The target is the bacterial PTS system glucose-specific EIIA component.

Target sequence: MGLFSKKIQIKAPINGKLIDITEVKDEAFSSKALGDGMAIIPSEGKVYAPVDGEVITMIDTNHAIGLLAGGVEILIHIGMDTVRLGGKYFKAHVKEGDKVKAGTLLIEFEKEEVEKEYDITSPIIISNYSELKSLTKTDPREVNTTEIIMTAVK

Starting minibinder sequence: SSDKKIVKKAHKKVVKTLKKFYKNPEKRIDYLNEMIEITKKTIPQVGTKEALEKLKAILQQTQFGLKFIKEGEEITAKFFLKQVIRAG

Predicted structure:
Amino acid sequence: MGLFSKKIQIKAPINGKLIDITEVKDEAFSSKALGDGMAIIPSEGKVYAPVDGEVITMIDTNHAIGLLAGGVEILIHIGMDTVRLGGKYFKAHVKEGDKVKAGTLLIEFEKEEVEKEYDITSPIIISNYSELKSLTKTDPREVNTTEIIMTAVK
Amino acid sequence: SSDKKIVKKAHKKVVKTLKKFYKNPEKRIDYLNEMIEITKKTIPQVGTKEALEKLKAILQQTQFGLKFIKEGEEITAKFFLKQVIRAG
Repeated sequence: MGLFSKKIQIKAPINGKLIDITEVKDEAFSSKALGDGMAIIPSEGKVYAPVDGEVITMIDTNHAIGLLAGGVEILIHIGMDTVRLGGKYFKAHVKEGDKVKAGTLLIEFEKEEVEKEYDITSPIIISNYSELKSLTKTDPREVNTTEIIMTAVK
Repeated sequence: SSDKKIVKKAHKKVVKTLKKFYKNPEKRIDYLNEMIEITKKTIPQVGTKEALEKLKAILQQTQFGLKFIKEGEEITAKFFLKQVIRAG
């Protein structure tokens, strides 16, 4: 429905345990200073597009990706402090400007290697949360990438 | 309305300084510190809850932006700094 519905259903980008963003240990994320959201503790090292949208930013170390879908801005940040790996153990399958469908593989990472040194809890943030009419978050649970975890209305 | 004008003027200065940050990669930390100082100096000039909350949000977002710049997390830093722009 055109003008009356800017409803974006956001799927889990990673298989794993879904938690609320306030449970993330890094205060930069858990304070919601960047926006409201959720996080996933990955069970496997594959990151899929949670929406039909566009890649608006991709970091050269491949541990974070920004997406735009229907005016909703989504940041996926894989793990805590994982920039220090300098891209080791991460492989991007997309680049800035690419259009993606929900379920498109975005990033692969060597989960077992990364988690030897780093917390792999991965925030999924709605960075323009203040522009939304609402954000509905689902309960913490084990999820796969077909499940809706948040619904944003703009 | 006096507080709203004070916040608007400070926010303009902060955004202007942020533009310098993007243009001058070797002075990024200096510009983020300048943004922090502008915001810190403005906080005691306002009295309303709305003005104070807005300035405190700008300060926190800039400080997290600085944290991530120092850590090499440029994408995350950019997302925090975009929140600073939105605060106006």

All structures and binding outcomes described here were computed, not measured.

## Round 1: F79->L

In helix 4 of the binder, F79 rested against target T57, L75 and S127. The edit F79->L was expected to leave the complex about as stable as before, so the starting design remained the incumbent.

The leucine only grazed target L34 and L75. Elsewhere, binder K67 lost its salt bridge to target D26, and binder E73 lost its packing against target H63 and its hydrogen bond to target H77. The thinner contacts did not explain the even result.

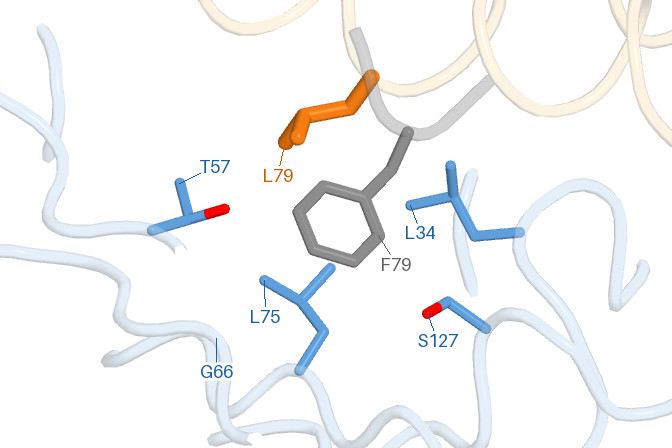
F79->L near target T57, L75 and S127, with the old side chain gray, the new one orange and target residues blue. Each close-up shows one of several predicted models, with close polar atoms joined by dashes; the text goes by what most predictions agree on, which may be fewer bonds.

## Round 2: F64->V

Binder F64, in helix 3, lay across target E27, A28 and A33. The F64->V edit sharply decreased the binder's predicted affinity.

The variant could not be placed reliably on the target. Alanines offer a shallow surface that a broad ring can cover, and the short, branched valine probably could not span it.

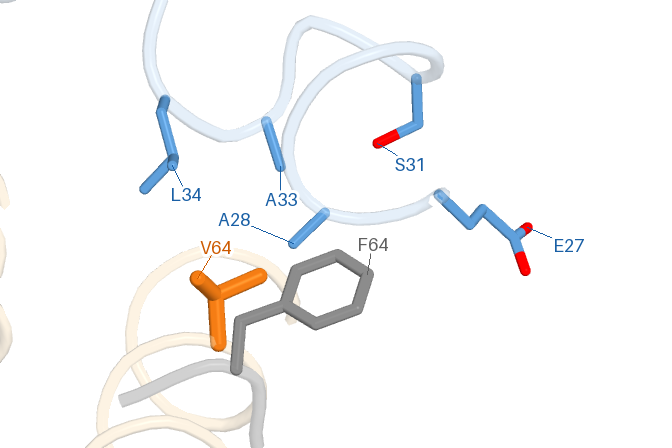
F64->V beside target E27, A28 and A33.

## Round 3: E73->S

From the loop between helices 3 and 4, binder E73 hydrogen-bonded to target H63 and H77 and pressed against both, as well as target V83. Carrying E73->S, the design was predicted to bind far more weakly than the incumbent.

No dependable bound structure emerged. Serine can form hydrogen bonds, but it likely lacked the reach and negative charge to engage both histidines.

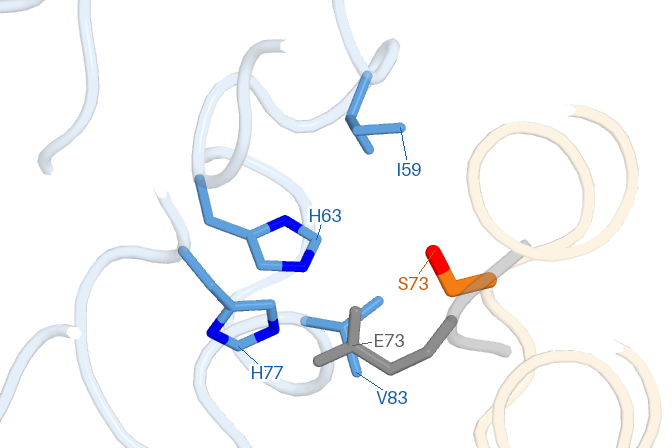
E73->S with target H63, H77 and V83.

## Round 4: E73->H

The edit E73->H put a larger polar group than serine in place of the same glutamate, the partner of target H63 and H77. It was expected to weaken the complex greatly.

The binding mode was again uncertain. Together with the serine result, this suggested that polarity alone was insufficient, and that the target histidines preferred a carboxylate to another, mostly neutral, imidazole.

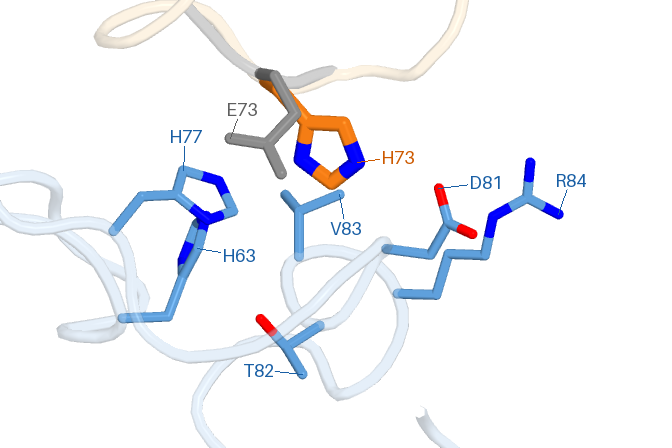
E73->H, overlaid on the incumbent's pose, near target H63, H77, D81 and V83.

## Round 5: R86->F

Binder R86, in helix 4, formed salt bridges with target E73 and E131, hydrogen-bonded to the backbone of target S127 and leaned on target N128. Within the binder, R86->F caused a large drop in computed affinity.

The model gave no trustworthy complex. Phenylalanine has neither a charge nor a side-chain hydrogen-bond donor, so it was probably a poor partner for this acidic patch.

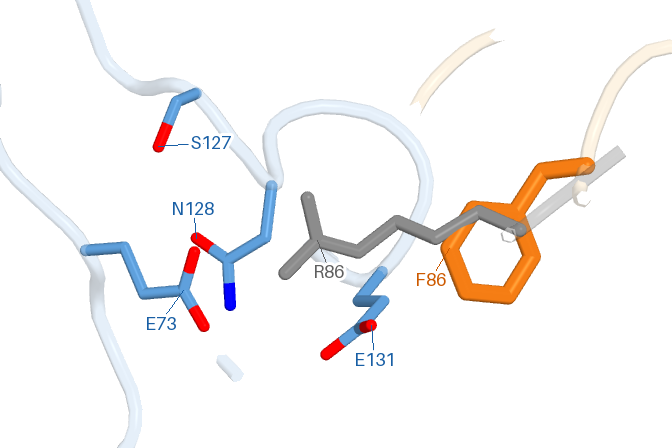
R86->F among target E73, S127, N128 and E131.

## Round 6: K67->N/E73->Y/F80->V

Binder K67 in helix 3 paired with target D26, binder E73 held the target histidines, and binder F80 in helix 4 covered target A28, A33 and L34. With K67->N/E73->Y/F80->V, the design was modelled as a much weaker binder than the incumbent.

Its position on the target was unresolved. Loss of the loop carboxylate was a plausible cause, given rounds 3 and 4, but the effects of the edits could not be separated.

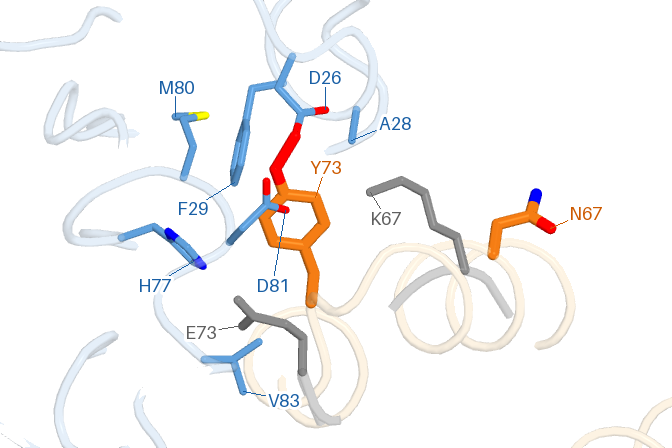
E73->Y and K67->N with target D26, A28, H77 and V83.

## Round 7: I75->L

Binder I75, in helix 4, nestled against target T57, I59, A64 and I65. The edit I75->L was expected to strengthen the complex greatly, and this variant became the incumbent.

Leucine kept those neighbours and also reached target M58 and L75. It has the same volume as isoleucine but branches farther from the backbone, which probably fitted this largely nonpolar patch more closely. Its greater preference for helices may also have helped.

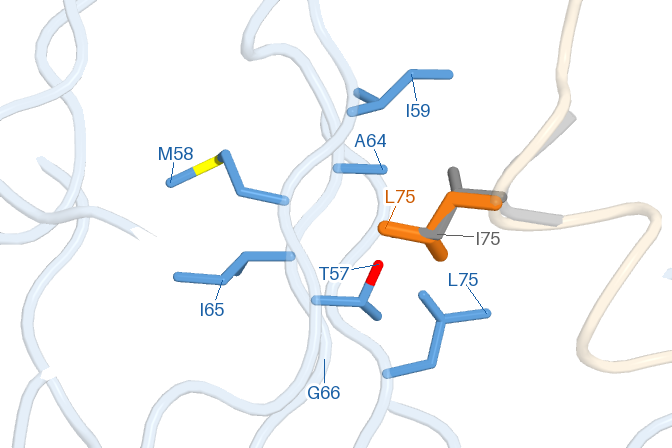
I75->L against target T57, M58, I59, A64, I65 and L75.

## Round 8: K67->R/E73->D/F80->T

In the new incumbent, K67 still paired with target D26, binder E73 with target H63 and H77, and F80 lay on target A28, A33 and L34. The combination K67->R/E73->D/F80->T increased predicted affinity and was carried forward alongside I75->L.

Binder R67 preserved the salt bridge, and D73 preserved the hydrogen bonds to both histidines. The smaller T80 retained only target L34. Nearby, binder T76 gained packing and a hydrogen bond with target H77, and binder F79 reached target G66, while binder L75 lost touch with target L75.

Unlike round 6, these edits conserved both charges. The shorter aspartate may have drawn the start of helix 4 toward target H77, though no single edit could be credited.

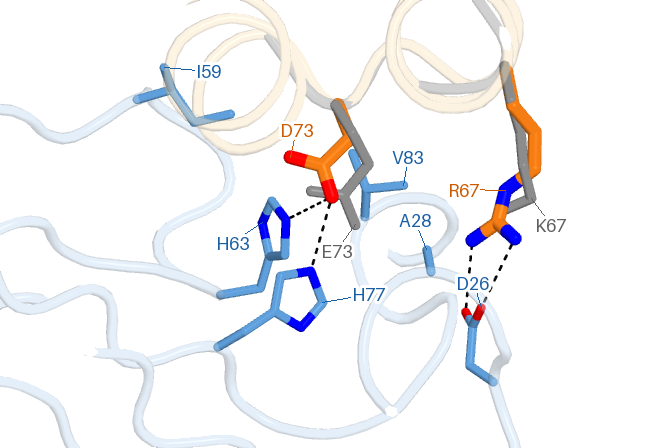
E73->D and K67->R with target D26, H63, H77 and V83.

## Round 9: L75->E

Binder L75 now sat against target T57, M58, I59 and A64. Carrying L75->E, the design was predicted to be a far weaker binder than the incumbent.

Glutamate kept only target I59. Binder D73 also stopped packing against target H63, and binder T76 lost its hold on target H77. Burying a charge among nonpolar groups is costly, so the glutamate probably withdrew from the patch and unsettled its neighbours.

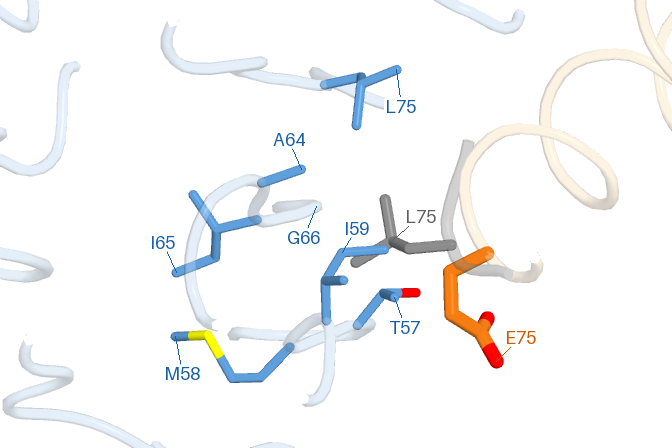
L75->E beside target T57, M58, I59 and A64.

## Round 10: F64->Y/E74->Q/Q83->V

Binder F64 covered target E27, A28 and A33. In helix 4, E74 merely brushed target I59, while Q83 touched target L34 and hydrogen-bonded to the backbone of target S127. Together, F64->Y/E74->Q/Q83->V were expected to weaken the complex severely.

Binder Y64 and Q74 kept their predecessors' contacts, but binder V83 lost the hydrogen bond and only skimmed target A33, L34 and S127. New packing of binder F68, F79 and R86 against target L34, I56 and E131, respectively, did not compensate. The missing backbone bond or a poorly accommodated tyrosine hydroxyl could have been responsible, but neither edit was tested alone.

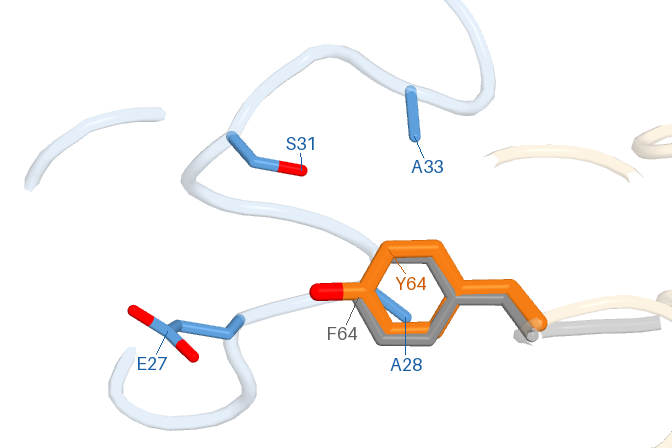
F64->Y over target E27, A28, S31 and A33.

## Round 11: F64->Y/D73->R/E74->F

Binder F64 lay on the surface around target A28, D73 bonded to the target histidines, and E74 was in faint contact with target I59. The edits F64->Y/D73->R/E74->F steeply lowered modelled affinity.

No reliable arrangement of the complex was found. Replacing a compact acid with a long, positive side chain probably disrupted the histidine site, although the other edits may have contributed.

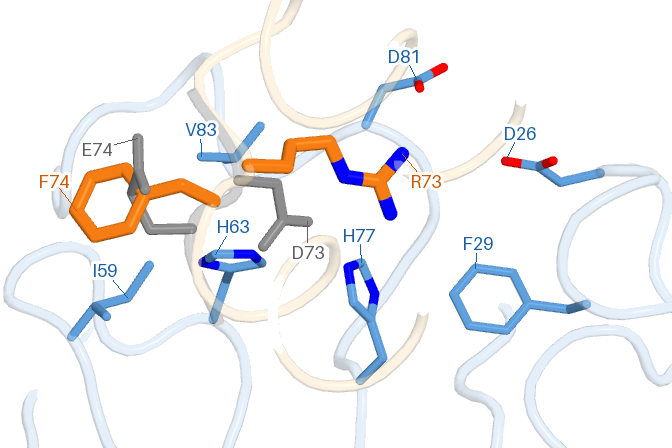
D73->R and E74->F, overlaid on the incumbent's pose, near target I59, H63, H77 and D81.

## Round 12: K56->N

Binder K56, in helix 3, made no lasting contact with the target. With K56->N, the design was predicted to bind more strongly than the incumbent, and it took over that role.

Asparagine made no lasting contact either, but binder Q83 gained a hydrogen bond to the backbone of target L34. A small shift in how the helices sat was one possibility, but the contacts offered no direct explanation.

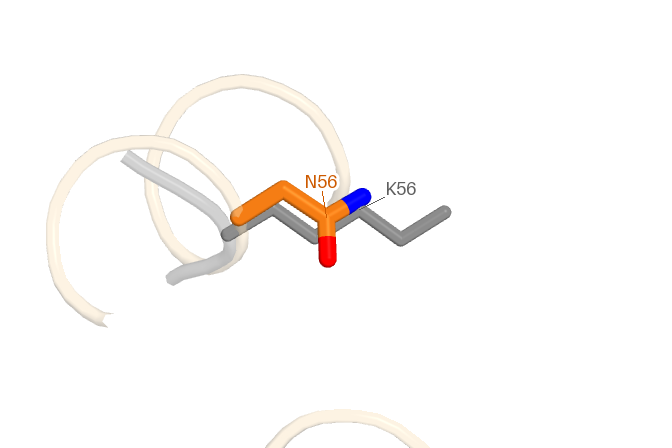
K56->N, with no target residue close enough to be drawn.

## Round 13: Q60->I/G72->M/K82->R

Binder Q60 in helix 3 touched target A33, G72 in the loop grazed target I59 and V83, and K82 in helix 4 formed a salt bridge with target E73. The set Q60->I/G72->M/K82->R was expected to make the complex much weaker.

The bound structure was too uncertain to interpret. Glycine permits turns that other residues strain to make, so methionine may have distorted the loop carrying binder D73, but its effect was not isolated.

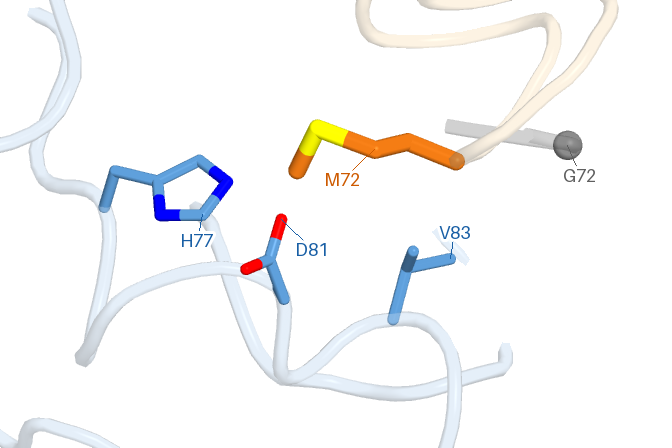
G72->M, overlaid on the incumbent's pose, near target H77, D81 and V83.

## Round 14: R67->Q/F68->E/F79->Q

Binder R67 paired with target D26, its helix 3 neighbour F68 rested on target A28, and F79 covered target T57, G66, L75 and S127. Within the binder, R67->Q/F68->E/F79->Q greatly decreased predicted affinity.

The variant had no well-defined placement. It had given up two aromatic rings and a positive charge while adding an acid near target D26 and E27. Lost packing and charge repulsion were both plausible causes.

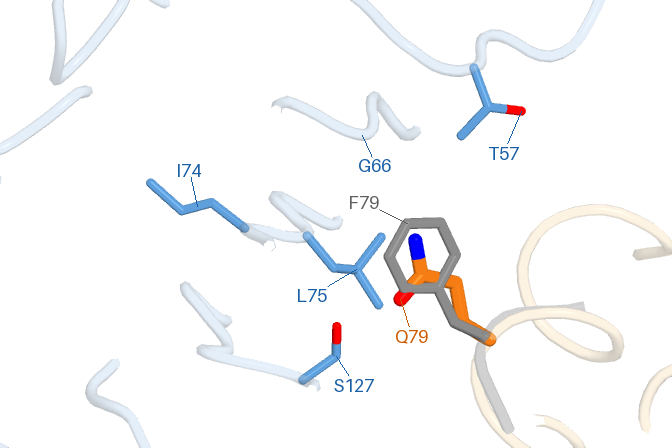
F79->Q, overlaid on the incumbent's pose, with target T57, G66, L75 and S127.

## Round 15: Q60->M/E71->L/D73->Y

Binder Q60 touched target A33, E71 at the end of helix 3 sat near the similarly charged target D81, and D73 engaged target H63 and H77. Carrying Q60->M/E71->L/D73->Y, the design was computed to bind far more weakly than the incumbent.

No convincing complex emerged. Any relief of repulsion at binder position 71 was probably outweighed by loss of the loop carboxylate, although the combined edits left this unproven.

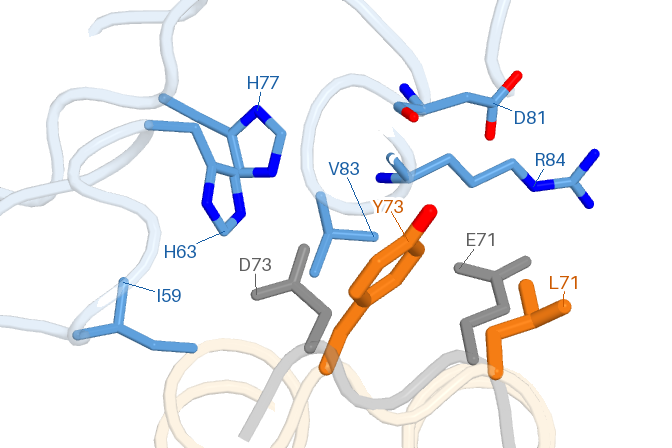
D73->Y and E71->L, overlaid on the incumbent's pose, near target H63, H77, D81 and V83.

## The final design and what the target favors

The best design carried K56->N/K67->R/E73->D/I75->L/F80->T. It was predicted to bind far more strongly than the starting design, with a confidently modelled interface.

Final sequence: SSDKKIVKKAHKKVVKTLKKFYKNPEKRIDYLNEMIEITKKTIPQVGTKEALEKLNAILQQTQFGLRFIKEGDELTAKFTLKQVIRAG

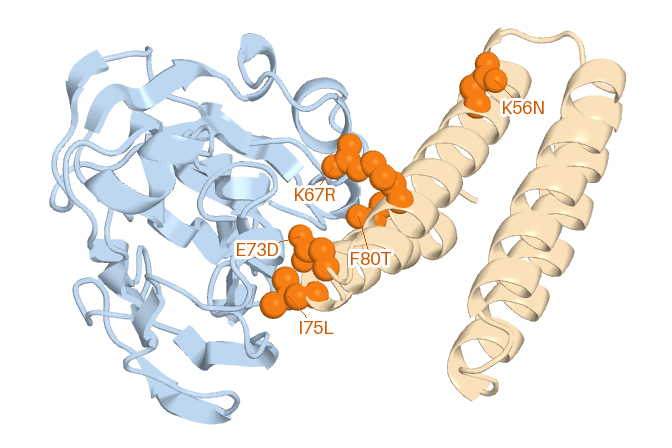
The final complex, with the target pale blue, the binder pale orange and side chains that differ from the start shown as orange spheres.

The predictions favored an acid at binder position 73, facing target H63 and H77. Glutamate and aspartate both served, and every variant without one fared far worse. At binder position 75, they strongly preferred leucine to isoleucine or glutamate against the patch around target I59 and A64. Phenylalanine at binder position 64 suited the shallow surface of target A28 and A33, and arginine at position 86 suited the acidic target E73 and E131.

Less direct evidence, from combined edits, supported a positive side chain at binder position 67 opposite target D26, and glutamine at position 83 to reach the target backbone. Some binder positions allowed smaller residues: 79 tolerated leucine, and 80 accepted threonine alongside other edits. Asparagine was preferred to lysine at position 56 despite making no steady contact.

The predictions argued against removing the binder's loop acid, putting an acid at position 75, shrinking F64 to valine, or trading R86 for a nonpolar ring.